How does a small protein hold on to a surface that is both charged and greasy? The target here is a bacterial DNA starvation/stationary phase protection protein, and the site is mostly helical, with acidic and basic side chains surrounding a tryptophan and other nonpolar groups. A partner has to cover the oily parts without stranding the charges. All structures and outcomes here come from computer prediction, and none from a lab measurement.

Target sequence: MATEKTIEHLNTLLADYMVYYQKLRNYHWNVKGHEFFKLHEKFEEGYLMTAEWADDIAERILALGGKPHSTMGEFVENARLNEETGTPNWREMVQNLVDDIQALNENSIDLIESAEEDRDRTTANVIDGIVDAQEENLWMYRTFLKD

Starting binder sequence: RDDRDEEDEEDYALFLELARQYAENGGGDDDDDDDGDDGDDYDLENASRSELMDIFWDEESEVFREFRRRYRARKRAARNSGSREDRRRRRRRQ

Here is the predicted structure of the unmutated complex.
Amino acid sequence: MATEKTIEHLNTLLADYMVYYQKLRNYHWNVKGHEFFKLHEKFEEGYLMTAEWADDIAERILALGGKPHSTMGEFVENARLNEETGTPNWREMVQNLVDDIQALNENSIDLIESAEEDRDRTTANVIDGIVDAQEENLWMYRTFLKD
Amino acid sequence: RDDRDEEDEEDYALFLELARQYAENGGGDDDDDDDGDDGDDYDLENASRSELMDIFWDEESEVFREFRRRYRARKRAARNSGSREDRRRRRRRQ
């Protein structure tokens, strides 16, 4: 029961991160303006890191005896984040990422707390490392919005 | 709203202070003999946020590494505190 609930939570987070991953790739391809060259680089760094996080989450699911979501259809169906279907400007892109990271971190903190209550230190440590990095990204993106 | 903006500004002030300290400790240690004084004369107090981030938001930067260390410690501590308060609030609603 506790392990099964942790697997379900990890799988929702995995789906969210796969939607987030593709959103970063979308923004990396489509951001415009010479003055926003740094964002182009940061979106790429972001999706490369997100791919590593998705692997970490999927491997944790497997270690717990679960089955990670494994198709694009499953990711979209089970994610709480929305795909990007529009044509945002750079400011809208960054605001959307800020909103997504806030949601991801809220869900991640709930998972960390649940894992700690179950004495699942490994799950908590994996997710805590991701939250550390995403809090930094969140501050970075909000700082760009203030320019 | 204003509390979140205030925290962001405090974090930015820290990042800028670390950049200033780095420049004071190493920015004058220019051992190439070329006439680079024009290239070294930017004013950190007047740099845009984007300019400061271009220079110092980099895993190879000592400024970034020190900022990251302090930022992560503070955020992790706040995360642990808030979680206990949220659990207490949820129990009260039962």

The binder is a 94-residue minibinder. Its first helix meets the target's Trp139, its second lies by Met140 and Thr143, and its third presents arginines to Asp128, Asp132 and Glu136. Each step mutates the current lead, meaning the best design so far, and is compared with it. We begin with the starting binder.

Problem: What happens with D8S, R68L and R79F?

Solution: The variant comes out far behind in the prediction. In the lead, the binder's Asp8, Arg68 and Arg79 form salt bridges to the target's Arg142 and Lys146, Glu136, and Asp128 and Asp132, respectively. Neutral replacements cannot do that, which may be why the variant has no reliable placement.

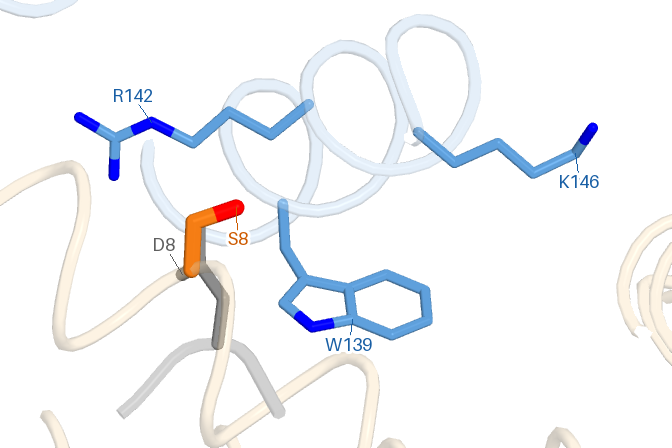
D8S near the target's Trp139, Arg142 and Lys146, with the old side chain gray, the new one orange and target residues blue. Each close-up shows one of several predicted models, with close polar atoms joined by dashes; some don't hold up in repeat predictions, and the text doesn't count them.

Problem: How do F67M, R72M and K75L fare in the third helix?

Solution: They fall far behind, with no dependable binding position. The binder's Phe67 rests against the target's Trp139, Arg72 pairs with Glu136, and Lys75 only grazes Glu135. Methionine supplies neither ring nor charge, so either of the first two losses could matter.

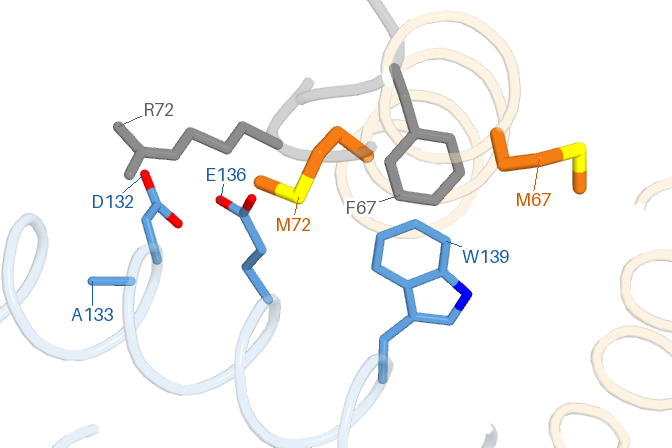
R72M and F67M with the target's Asp132, Ala133, Glu136 and Trp139.

Problem: What about R49I, R68Q and S83Y?

Solution: This set also lands far behind, its position unresolved. Isoleucine removes a possible repulsion between the binder's Arg49 and the target's Lys146, and Ser83 hardly reaches the target to begin with. Glutamine at 68, though, gives up the salt bridge to the target's Glu136.

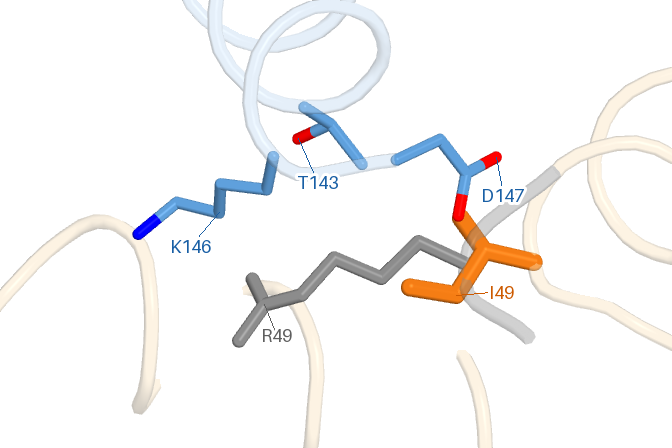
R49I beside the target's Thr143, Lys146 and Asp147.

Problem: What do F15Y, R68K and K75H do?

Solution: The prediction puts them far behind and cannot settle on a complex. Lysine keeps the charge at 68 but is shorter than arginine and lacks its flat, hydrogen-bonding tip. Tyrosine adds a hydroxyl where the binder's Phe15 meets the target's Trp139. Either could be responsible, as could histidine at 75.

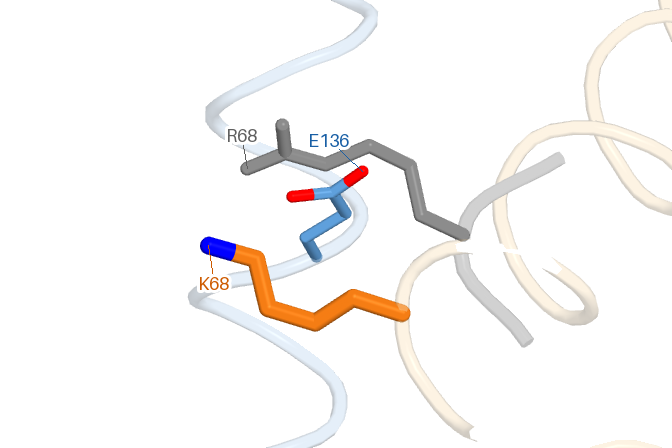
R68K and the target's Glu136.

Problem: How does the binder respond to E9K, Y12F and R68Y?

Solution: It drops far behind, and its placement becomes uncertain. Binder position 9 now matches the charge of its former partner, the target's Lys146. Position 12, by the target's Trp139 and Thr143, loses a hydroxyl, and position 68 loses its charge.

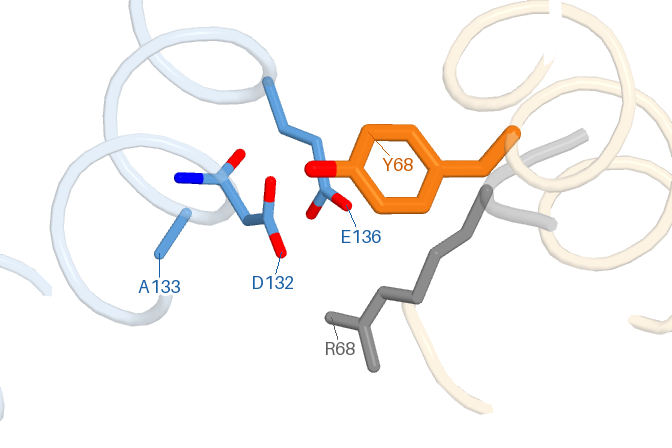
R68Y, overlaid on the earlier pose, with the target's Asp132, Ala133 and Glu136.

Problem: Where do Y12A, R68N and R79Y leave the design?

Solution: Far behind, without a trustworthy complex to inspect. Alanine strips away a ring that covers the target's Trp139 and Thr143, while the other mutations remove positive charges facing its acidic patch.

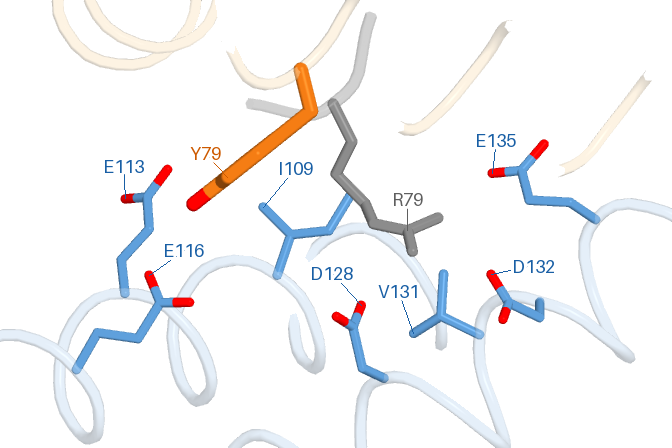
R79Y, overlaid on the earlier pose, with nearby target residues including Ile109, Asp128, Val131 and Asp132.

Problem: What comes of Y12S, R49H and R68M?

Solution: Again the variant trails far behind and cannot be placed reliably. Serine is too small to replace the binder's Tyr12, and histidine shortens the side chain by the target's Thr143. Methionine mimics arginine's greasy stem but offers no charge to the target's Glu136.

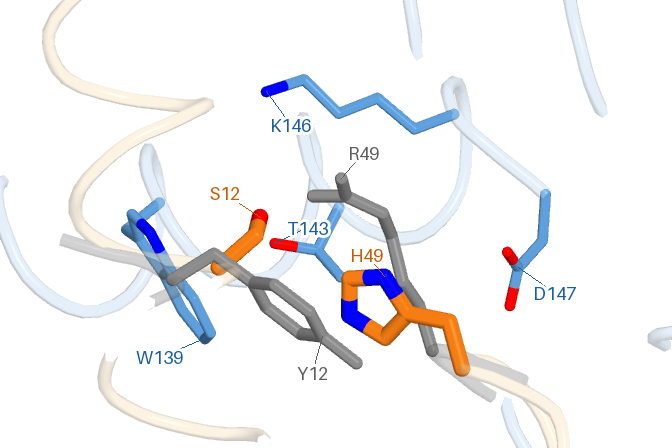
R49H and Y12S with the target's Trp139, Thr143, Lys146 and Asp147.

Problem: And E9I, Y12F and R68Q?

Solution: These come out far behind too, with the binding position in doubt. The ring at 12 survives, but the salt bridges from 9 to the target's Lys146 and from 68 to its Glu136 cannot. The binder's Arg68 is a recurring suspect, though it never changes alone.

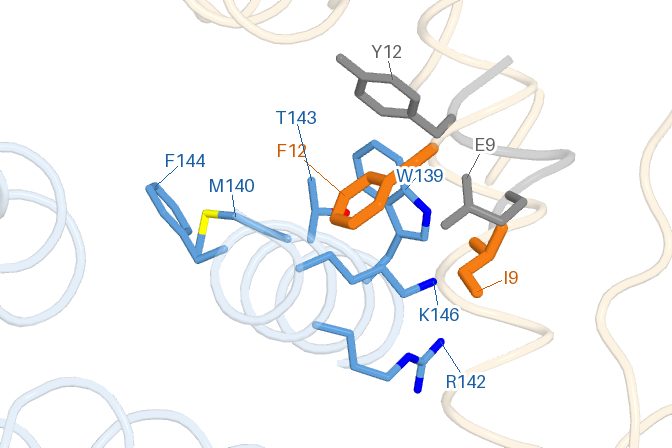
Y12F and E9I, overlaid on the earlier pose, with target residues including Trp139, Thr143 and Lys146.

Problem: What is the effect of S48R, R72F and R79K?

Solution: The design slips far behind, and no convincing complex emerges. The binder's Arg68 is intact, so it cannot explain every setback. Here position 72 loses its charge by the target's Glu136, position 79 gets shorter by Asp128 and Asp132, and a bulky arginine replaces a loop serine that skims Asp147.

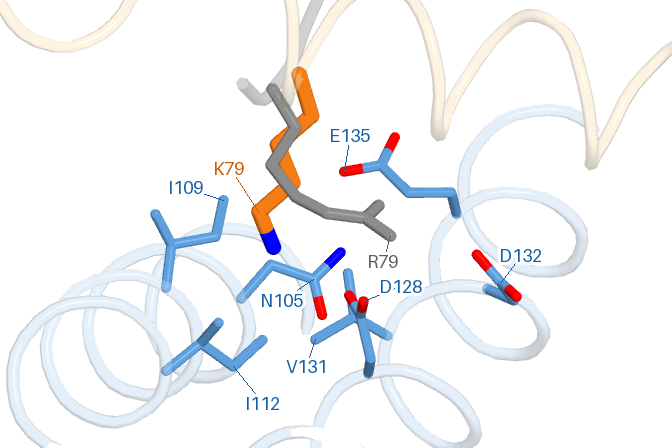
R79K, overlaid on the earlier pose, with target residues including Ile109, Asp128, Val131 and Asp132.

Problem: How do G27D, K75R and R79L compare with the lead?

Solution: They come out behind. Binder position 27 makes no steady contact before or after. Leu79 lets go of the target's Ile109, Val131, Asp128 and Asp132, and the binder shifts. Its Arg75 picks up Asp132 and its Arg91 takes over the other partners, but its Tyr71 leaves Trp139. The substitutes apparently do not restore the original fit.

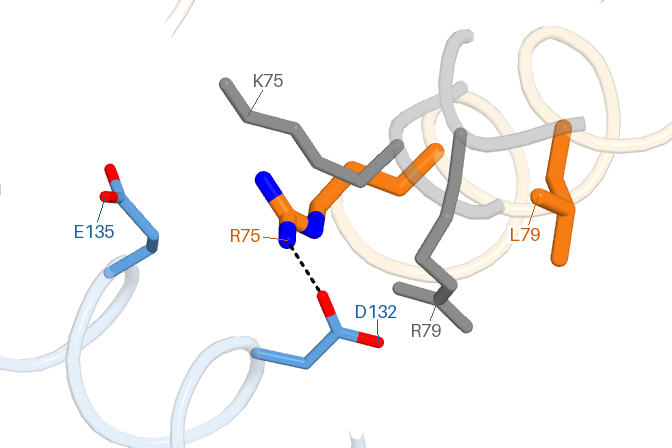
R79L and K75R with the target's Asp132 and Glu135, the old binder overlaid on the new pose.

Problem: What changes with E9D, R49F and R79L?

Solution: This variant finishes behind. The binder's Asp9 keeps the bridge to the target's Lys146, and Phe49 spreads over Trp139, Met140, Thr143 and Phe144. However, the binder's Met53 moves from Trp139 and Thr143 toward Lys38 and Lys42, and Leu79 again loses contact. The missing arginine is a plausible common cause with the previous step.

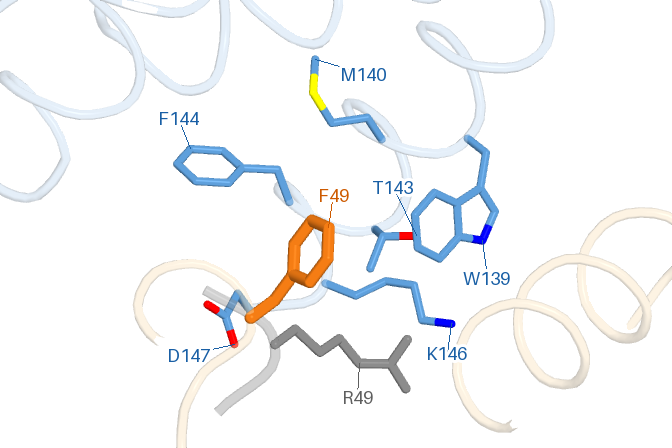
R49F with target residues including Trp139, Met140, Thr143 and Phe144.

Problem: What follows from R68L, R72D and S83L?

Solution: The prediction leaves this variant far behind, with no clear placement. Leu83 sits at the edge of the interface, but the other mutations remove both arginines that pair with the target's Glu136. Aspartate probably adds repulsion there.

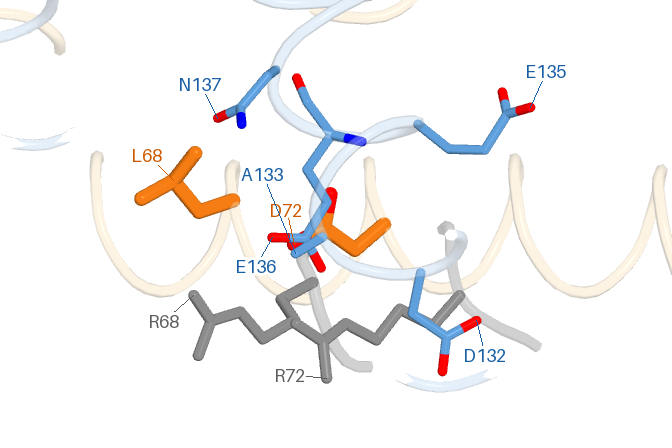
R72D and R68L, overlaid on the earlier pose, with target residues including Asp132, Glu135 and Glu136.

Problem: How do D2T, R49P and Y71F perform?

Solution: They come out ahead and become the current lead. Binder position 2 stays clear of the target. Pro49 still touches the target's Thr143 and removes the like charge near Lys146, though the backbone hydrogen bond to Asp147 goes. Proline often suits the start of a helix, as here. Phe71 gives up a hydrogen bond to the backbone of the target's Glu135 but keeps its ring against Glu135, Glu136 and Trp139.

The binder's Asp5 also gains a bridge to the target's Arg142, while its Glu9 loses Lys146. No single mutation can claim the gain.

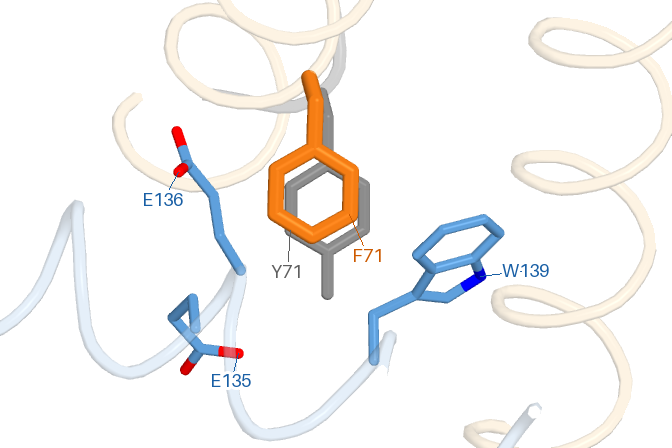
Y71F with the target's Glu135, Glu136 and Trp139.

Problem: What do D34E, D54Y and R88L bring?

Solution: They come out level, so the lead stands. Binder positions 34 and 88 make no steady contact, and Tyr54 lies against the target's Lys38, as aspartate did. The binder's Met53 gains the target's Phe144 and its Trp57 hydrogen-bonds to Lys38, but Trp57 leaves Trp139 and Arg76 loses Asp128. These trades may cancel.

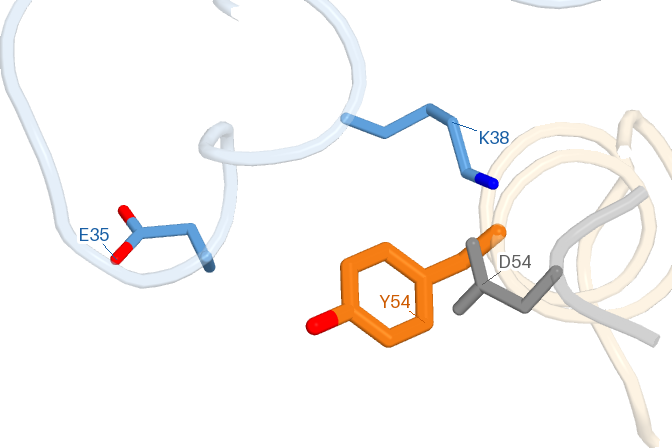
D54Y beside the target's Glu35 and Lys38.

Problem: What happens when M53L and E59D accompany D54Y?

Solution: The trio moves ahead in the prediction and joins the current lead. The binder's Leu53 trades the target's Trp139 for Phe144 while keeping Met140 and Thr143, a nonpolar patch suited to leucine. Tyr54 adds a backbone hydrogen bond with the target's Lys38, as does the binder's Trp57, which again leaves Trp139. The binder's Ser48 now hydrogen-bonds to Asp147.

Asp59 lands near the target's Glu45, a like charge that does not explain the gain. Since D54Y also appears in a level variant, Leu53 is a plausible but unproven contributor.

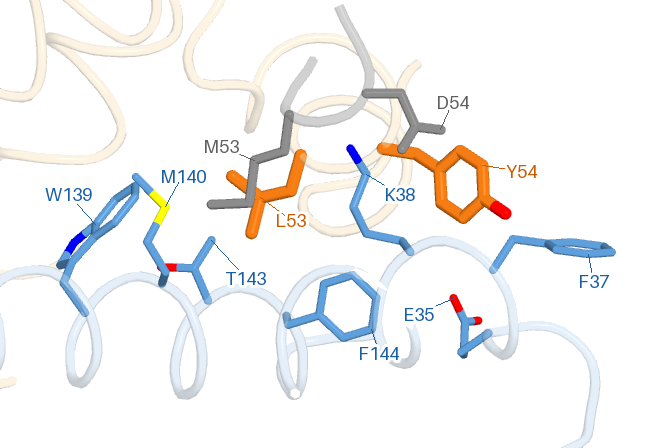
M53L and D54Y with target residues including Lys38, Met140, Thr143 and Phe144.

Problem: How about K75R, R88L and Q94L?

Solution: The result is a draw, and the lead is unchanged. Arginine at binder position 75 turns a glancing contact with the target's Glu135 into a salt bridge, while 88 and 94 stay out of contact. An extra ion pair need not pay, perhaps because both charges must shed water to form it.

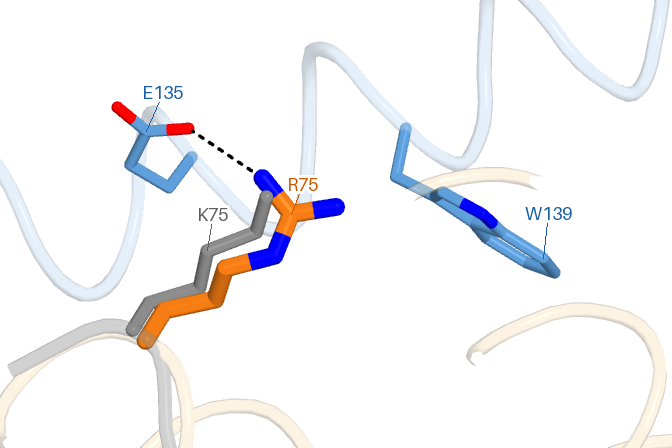
K75R with the target's Glu135 and Trp139.

Problem: What do R4Y, Y12Q and D86M do to the interface?

Solution: The design ends up far behind. Met86 removes a like charge near the target's Glu113, but Gln12 only brushes Trp139 and Lys146, where tyrosine covered Trp139 and Thr143. Tyr4 still touches the target's Arg142 but loses arginine's bridge to Glu135, and the binder's Asp5 loses its bridge to Arg142. Both ring coverage and charge pairing seem to suffer.

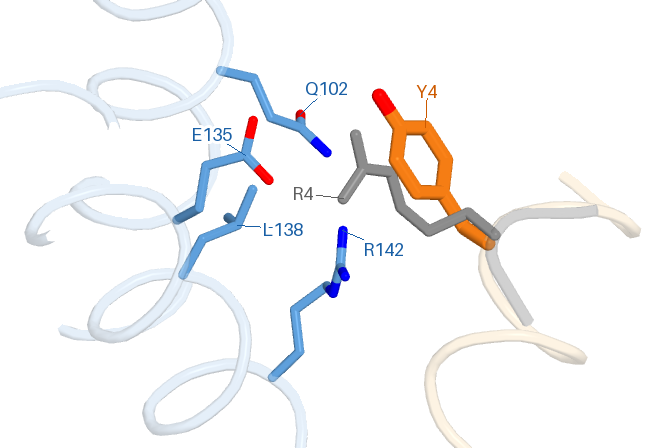
R4Y with the target's Gln102, Glu135, Leu138 and Arg142.

Problem: How do R4Q, D34E and F64M turn out?

Solution: They come out behind. Binder position 34 remains out of contact. Gln4, like tyrosine, loses the target's Glu135, and the bridge from the binder's Asp5 to Arg142 breaks again. Met64 abandons phenylalanine's contacts with the target's Glu136 and Met140, and the binder's Phe67 also leaves Met140. Either region could account for the decline.

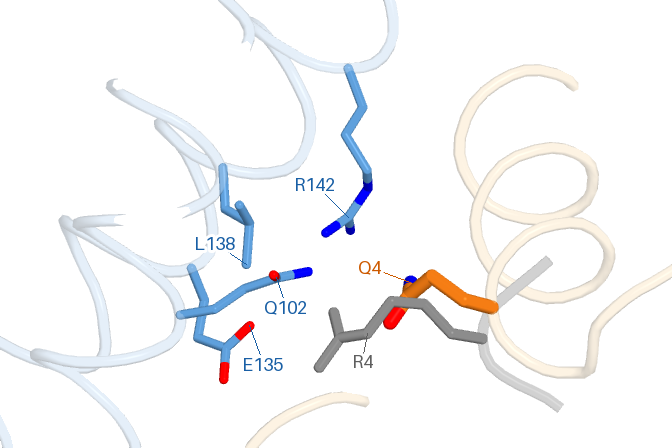
R4Q with the target's Gln102, Glu135, Leu138 and Arg142.

The best design therefore carries D2T, R49P, M53L, D54Y, E59D and Y71F. It comes out far ahead of the start, with a confidently predicted interface.

Final binder sequence: RTDRDEEDEEDYALFLELARQYAENGGGDDDDDDDGDDGDDYDLENASPSELLYIFWDDESEVFREFRRRFRARKRAARNSGSREDRRRRRRRQ

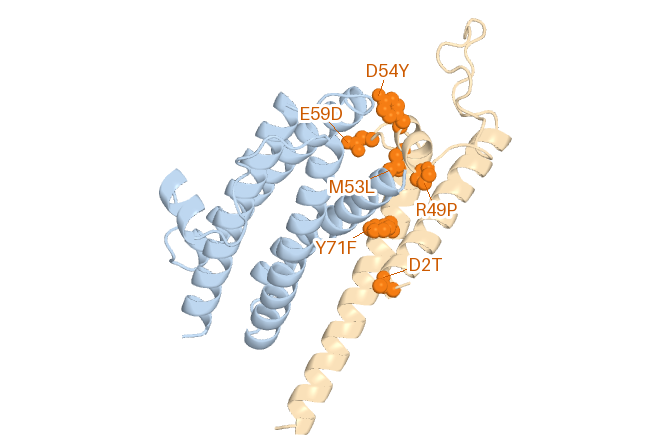
The final complex, with the target pale blue, the binder pale orange and side chains that differ from the start as orange spheres.

So what does this target want? The predictions favor a nonpolar center, with rings at binder positions 12, 15, 67 and 71 around the target's Trp139. Next door, the binder's Leu53, Trp57 and Phe64 cover the patch around the target's Met140, with Pro49 by Thr143 and Tyr54 by Lys38.

Around that center, they favor matched charges. The binder's Arg68 and Arg72 face the target's Glu136, Arg76 and Arg79 face the Asp128 and Asp132 patch, and Arg4 faces Glu135. Aspartates at binder positions 5 and 8 meet the target's Arg142.

Because the mutations come in groups, these preferences are inferences. Still, the predictions argue against replacing the arginines at 4, 68, 72 or 79, against losing the rings at 12, 64 or 67, and against assuming that an added contact means a better design.